The starting design was a 76-residue minibinder that laid two helices and their adjoining loops against a mostly helical face of the CRISPR system Cms protein Csm2 from Ligilactobacillus.

Target: MNEEIETSRVNFNKKGYVKSAENVIRFLKDENFHVVTNRKNGKGDYLTMSAIRNILSETSAIYDTVRSQGVETARIKLSYLKVKLVYQSGRNAAVKRFVKVSNLLGALDEVNEYYEKPEEKDWIILFCRYMEALVAYFKYYGGKD

Starting binder: MEEEKEERAKRIIKQMVEAFKEFYKENGGDEGLSEKELKEITKTFAKSNGLDEKEKKELYKKLEEVVKEVRKKKEQ

Modelled complex:
Amino acid sequence: MNEEIETSRVNFNKKGYVKSAENVIRFLKDENFHVVTNRKNGKGDYLTMSAIRNILSETSAIYDTVRSQGVETARIKLSYLKVKLVYQSGRNAAVKRFVKVSNLLGALDEVNEYYEKPEEKDWIILFCRYMEALVAYFKYYGGKD
Amino acid sequence: MEEEKEERAKRIIKQMVEAFKEFYKENGGDEGLSEKELKEITKTFAKSNGLDEKEKKELYKKLEEVVKEVRKKKEQ
């Protein structure tokens, strides 16, 4: 079984996103929020609240923007966030694992499929709520500062 | 079908390049970005967006141009 996707499969929709966020965080907790990067000495990276909070600050801005300024401005911030996720994934293995297991890039790609469509705003908001749920569960299940 | 896929890929690459330029100006210049790191970033973004090998190579070249452009301005 491909556990990376199937055990943490994201139901990125209005009814399923909260449960998906919990399942993602519980899965990562079973791995101690840790990724080994050097098998010889066992050293690796931990997923920290600081790393997640850095990502959350962008989603908070997007949430406010889409509600106050509109979809077009929020879309620009989503592109910036996508770059941020990719950049940080390349520099921190625990962030890479978090982004992969949560399928955040896939969720962002889903939003982008609604480019200039009536549904785009609702999908942007859904993405932001999903990220907020991930952070809430990370705190609940003992994510560290 | 083929035209819709090509237009989607061009839009995604443009969005990524513009966002990367903004992000890298703010965050990347002090630490630099190695060729290996840039290739990994490009690979991740291409995989996430379903870009083929031709599109991935195009993305890499454009991101490399951004890194060079930012470095040149920083030296002024």
């Amino acid at each position: 079984m491909n556990e990376e996707i199937e055990t943490s499969r994201v139901n990125f929709n209005k009814k399923g996103y909260v449960k998906s966020a919990e399942n993602v965080i519980r899965f990562l907790k079973d791995e101690n929020f840790h990724v080994v990067t050097n098998r010889k000495n066992g050293k690796g990276d931990y997923l920290t609240m600081s790393a997640i909070r850095n990502i959350l600050s962008e989603t908070s801005a997007i949430y406010d923007t889409v509600r106050s300024q509109g979809v077009e401005t929020a879309r620009i911030k989503l592109s910036y966030l996508k770059v941020k996720l990719v950049y940080q994934s390349g520099r921190n293995a625990a962030v890479k694992r978090f982004v992969k297991v949560s399928n955040l890039l896939g969720a962002l790609d889903e939003v982008n499929e609604y480019y200039e469509k009536p549904e785009e705003k609702d999908w942007i908001i859904l993405f932001c709520r999903y990220m907020e749920a991930l952070v809430a569960y990370f705190k609940y299940y003992g994510g560290k500062d | 079908m083929e035209e819709e896929k090509e237009e989607r890929a061009k839009r995604i690459i443009k969005q990524m390049v513009e966002a990367f330029k903004e992000f890298y100006k703010e965050n990347g210049g002090d630490e630099g970005l190695s060729e290996k790191e840039l290739k990994e970033i490009t690979k991740t973004f291409a995989k996430s967006n379903g870009l083929d090998e031709k599109e991935k190579k195009e993305l890499y070249k454009k991101l490399e141009e951004v890194v060079k452009e930012v470095r040149k301005k920083k030296e002024q």

On the binder's first helix, A19, F20, E22 and F23 covered a patch formed by target S79, Y80, V83, K84 and Y87, while E26 and N27 hydrogen-bonded to Y80. The second helix set I41 and T44 against target V86, and binder E31 and E37 formed salt bridges with target R91. All structures and outcomes here came from computation, with interfaces scored rather than measured. Each round edited the best design so far, called the reference.

The first round made Q15Y and A19F in the first helix, and the pair was inferior by the score. Both new rings reached target I76, and F19 also met K77 and Y80. However, the binder shifted, losing F20's packing on target V83 and E26's hydrogen bond to Y80. The added bulk probably displaced it.

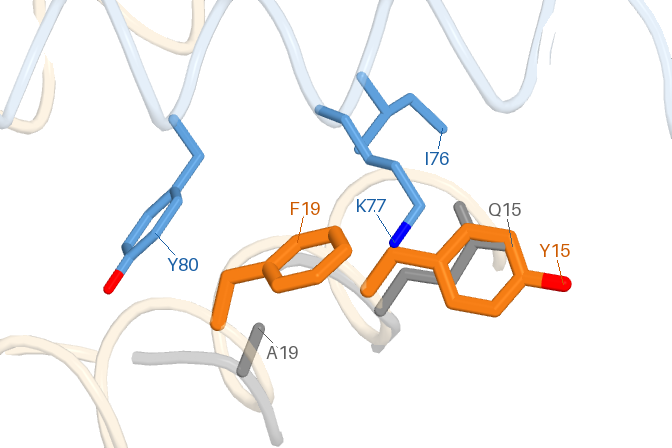
Q15Y and A19F near target I76, K77 and Y80, with old side chains in gray (overlaid on the new pose), new ones in orange and target residues in blue. Only one of the repeated predictions is pictured each time, with dashes for its possible hydrogen bonds; only those that persist from model to model count as bonds in the text.

F20M with E31Y was expected to give a weaker binder. The edits replaced the ring touching target V83 and the loop carboxylate paired with target R91. The variant could not be placed reliably, and either loss might have mattered.

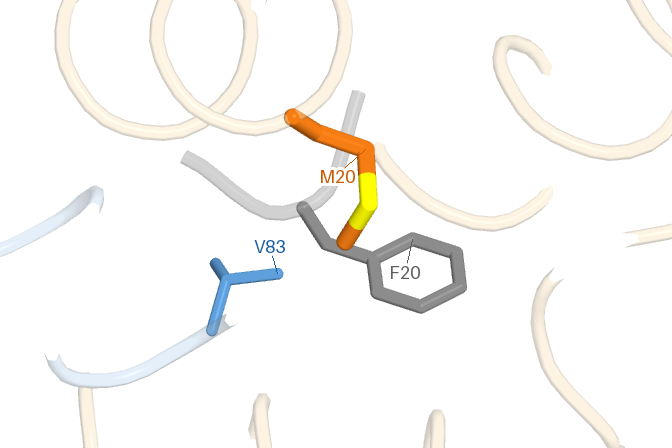
F20M beside target V83.

R11F with N49S was far inferior by the score. Binder R11, in the first helix, had only grazed target Y115, as loop residue N49 had grazed K82. Such light contacts did not explain the result, and no dependable pose emerged.

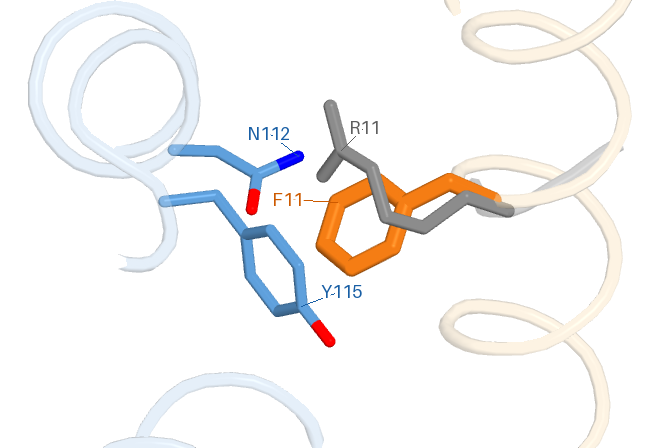
R11F, overlaid on the reference pose, near target N112 and Y115.

L33I with N49S was superior by the score and became the reference. In the loop between the helices, isoleucine kept leucine's hydrophobic contact with target Y87, while S49 now brushed target D109 and N112. Neither edit could be credited alone, but the result cast suspicion on R11F in the previous round.

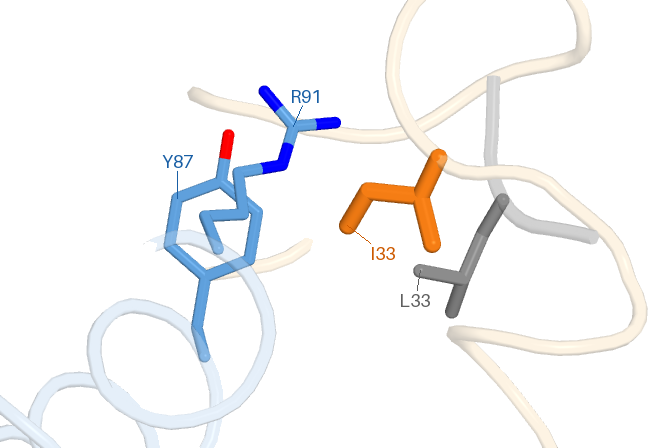
L33I beside target Y87 and R91.

Next came R8S and A19I, expected to make a much weaker binder. In the first helix, R8 had rested on target Y115, and A19 on S79 and Y80. No reliable pose was found. Serine may have been too short, or branched isoleucine too bulky.

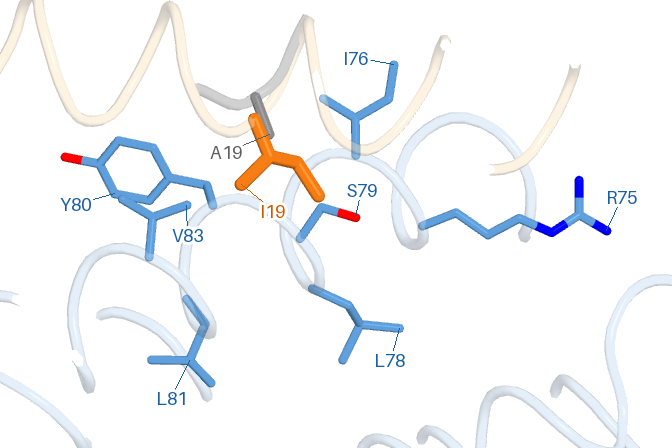
A19I, overlaid on the reference pose, facing target R75, I76, L78, S79, Y80, L81 and V83.

E22L left the score about level, and the reference stayed. Leucine lay against target Y80 as glutamate had, suggesting that this first-helix contact depended on the side chain's carbons more than its charge.

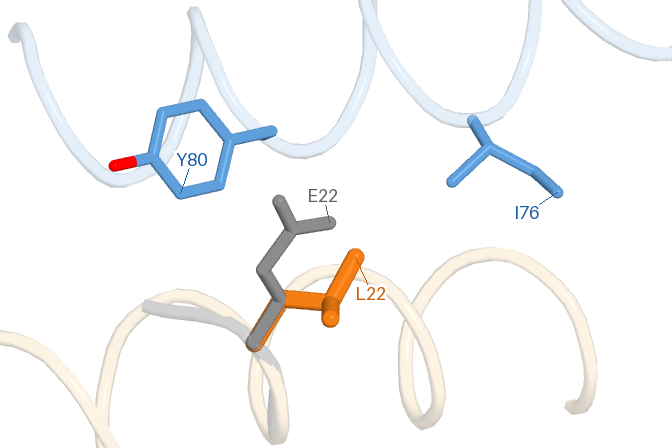
E22L near target I76 and Y80.

A19L alone was far inferior by the score. Leucine kept contact with target Y80 but lost S79. The binder shifted, and its R11 traded a salt bridge with target E116 for one with E72. There seemed to be too little room between the helices for leucine.

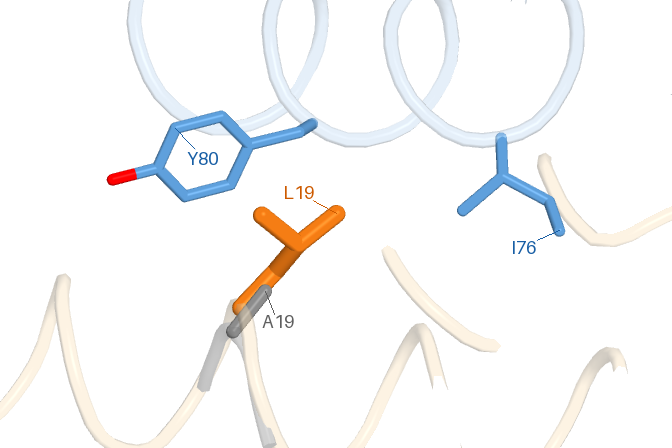
A19L near target I76 and Y80, with the old binder overlaid on the new pose.

A19R was likewise expected to bind much more weakly. It put a long, charged side chain where a methyl group had met target S79 and Y80, and the model found no convincing placement. Crowding was again a likely cause.

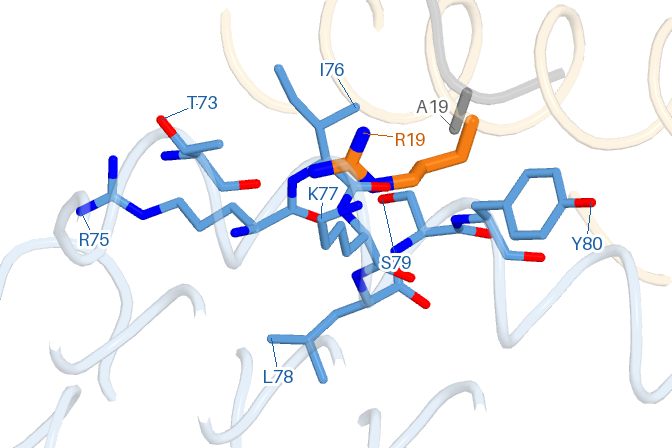
A19R, overlaid on the reference pose, facing target T73 and R75 through Y80.

A19G was expected to be a stronger binder and was carried forward. Glycine only skimmed target I76, S79 and Y80. Although glycine usually destabilizes a helix, removing the methyl group may have let the first helix settle more comfortably against the target.

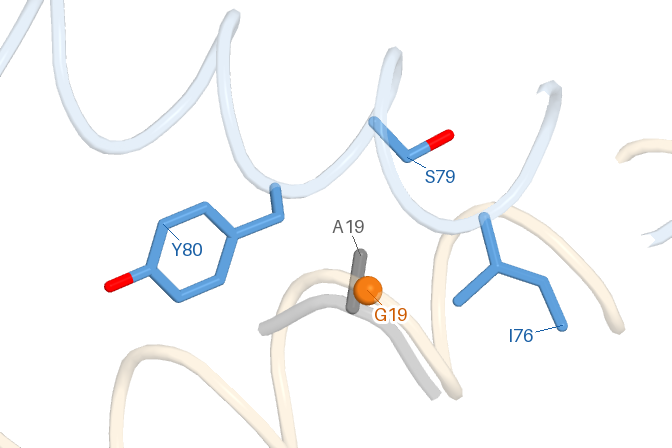
A19G facing target I76, S79 and Y80.

M16A with F23M proved far inferior by the score. Position 16, in the first helix, had little target contact before or after. M23 retained target Y80, K84 and Y87 but lost V83, and binder R11 and I12 lost their contacts with target E116 and Y115. Flexible methionine may have filled this patch less well than a flat ring, though M16A could have contributed.

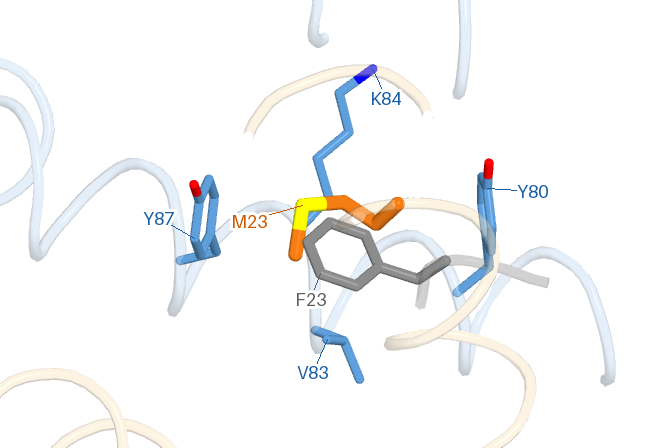
F23M among target Y80, V83, K84 and Y87.

A much weaker binder was also predicted for F20V with S48W. V20 still touched target V83. In the loop after the second helix, W48 reached target T7, N103 and L105 but gave up serine's backbone hydrogen bond to K82, and contacts around target Y115 rearranged. The extra hydrophobic surface did not rescue the pair.

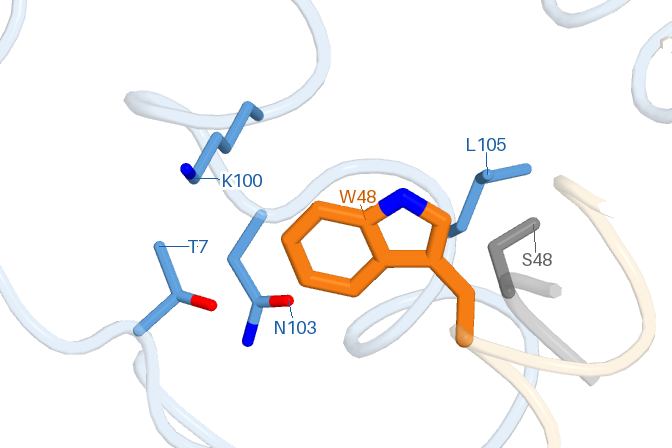
S48W near target T7, K100, N103 and L105, with the old binder overlaid on the new pose.

R11E was inferior by the score. Glutamate lay against target Y115 but could not keep arginine's salt bridge to E116. The isolated charge reversal suggested that this acidic spot preferred a positive partner.

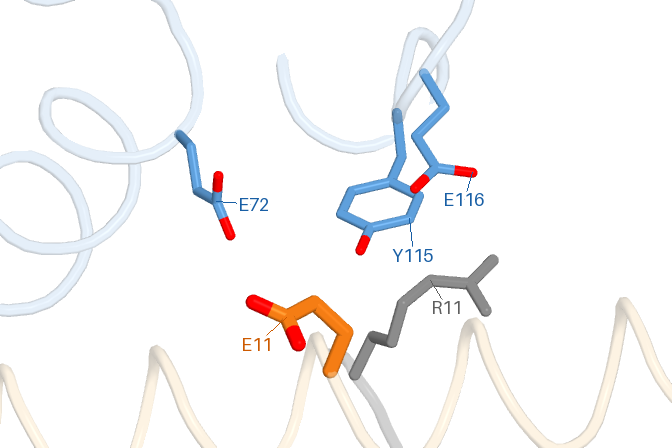
R11E near target E72, Y115 and E116.

F23V with G32Q was expected to be a much weaker binder. Valine, like methionine earlier, lost target V83, while loop position 32 kept its backbone hydrogen bond to target R91. The binder shifted and lost contacts with target Y115 and E116, despite gaining salt bridges elsewhere. The missing ring was a plausible cause, though it was not tested alone.

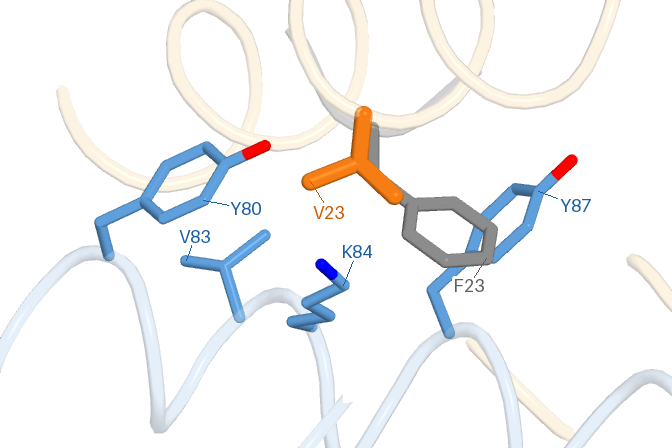
F23V among target Y80, V83, K84 and Y87, with the old binder overlaid on the new pose.

G19D was far inferior by the score, and its pose was uncertain. Aspartate brought bulk and charge to the close approach with target I76, S79 and Y80, where a carboxylate would probably be hard to accommodate.

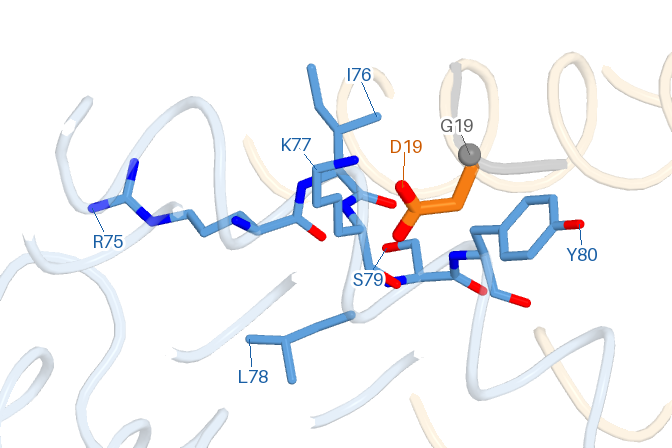
G19D, overlaid on the reference pose, facing target R75 through Y80.

E26L with G32V scored much the same as the reference and was not kept. In the first helix, L26 still leaned on target Y80 without glutamate's hydrogen bond, and V32 preserved the backbone bond to R91. Binder R8 and R11 found new partners in target E113 and N112, which may have offset the losses.

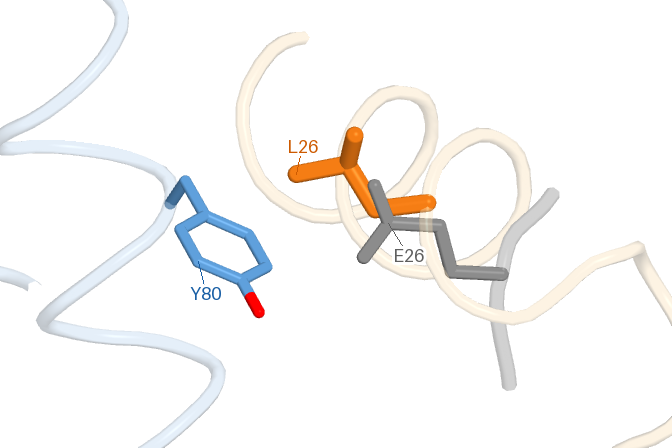
E26L beside target Y80.

E26Y was expected to give a much weaker binder. Tyrosine held no stable contact with the target, giving up both the packing and the hydrogen bond to Y80. Binder I41 also lost target Y87. Since leucine had kept the packing, a poor fit of the larger ring seemed likelier than the lost bond alone.

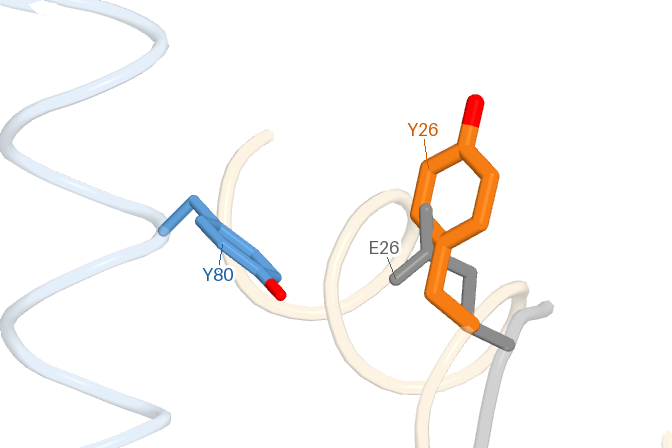
E26Y near target Y80.

R11Q with E26L was far inferior by the score and yielded no trustworthy pose. The edits removed the groups that had bonded to target E116 and Y80. E26L had been tolerated alongside G32V, which pointed toward R11Q or the combination. Charge alone could not explain why this pair fared worse than R11E.

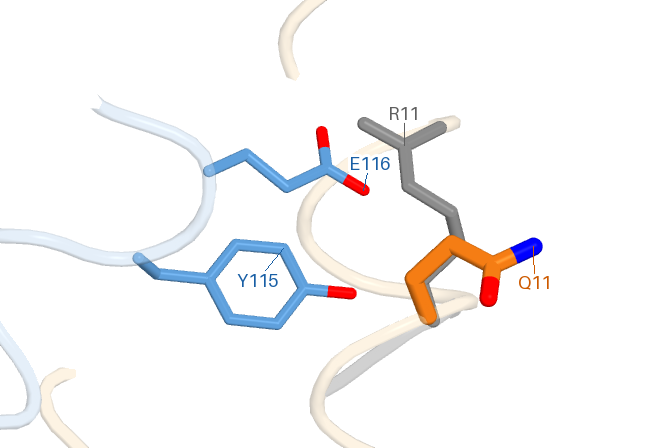
R11Q near target Y115 and E116.

I12K with E31N was superior by the score and became the reference. In the first helix, K12 kept isoleucine's packing on target Y115 and added a backbone hydrogen bond to it, while binder R8 gained a salt bridge to E116. Loop position 31 had no lasting target contact before or after. Binder S48 exchanged its bond to target K82 for packing on D109. Lysine's carbon chain and positive tip plausibly suited a tyrosine beside an acid, but the two edits were not separated.

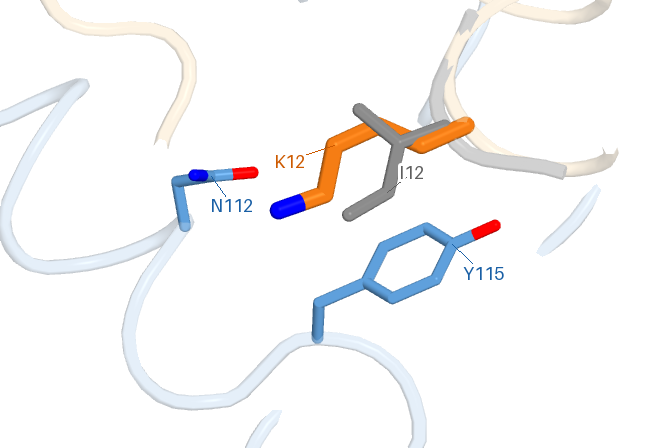
I12K near target N112 and Y115.

This last reference was the best design overall, carrying I12K, A19G, E31N, L33I and N49S. Its interface was confidently modelled, and it was far superior to the start by the score.

Final binder: MEEEKEERAKRKIKQMVEGFKEFYKENGGDNGISEKELKEITKTFAKSSGLDEKEKKELYKKLEEVVKEVRKKKEQ

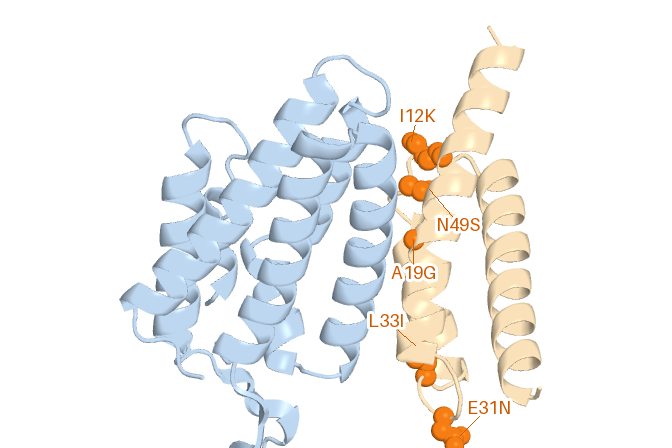
The final complex, with the target in pale blue, the binder in pale orange and side chains that differ from the start as orange spheres.

The predictions favored a hydrophobic center, with binder F20 and F23 on the patch around target V83, supported by I33, I41, T44 and F45 along K82, V83, V86 and Y87. Every variant that replaced F20 or F23 fared worse, although each carried a second edit. Position 19 did best as glycine, and glutamate or leucine served at 22 and 26 against target Y80.

At the edges, the predictions favored long, positive side chains at binder 8, 11 and 12 beside target Y115 and E116. Binder E37 and the backbone at 32 held target R91, and small serines at 48 and 49 sat by target D109 and N112. The changes to avoid were anything larger than alanine at 19, tyrosine at 26, and replacing the arginine at 11.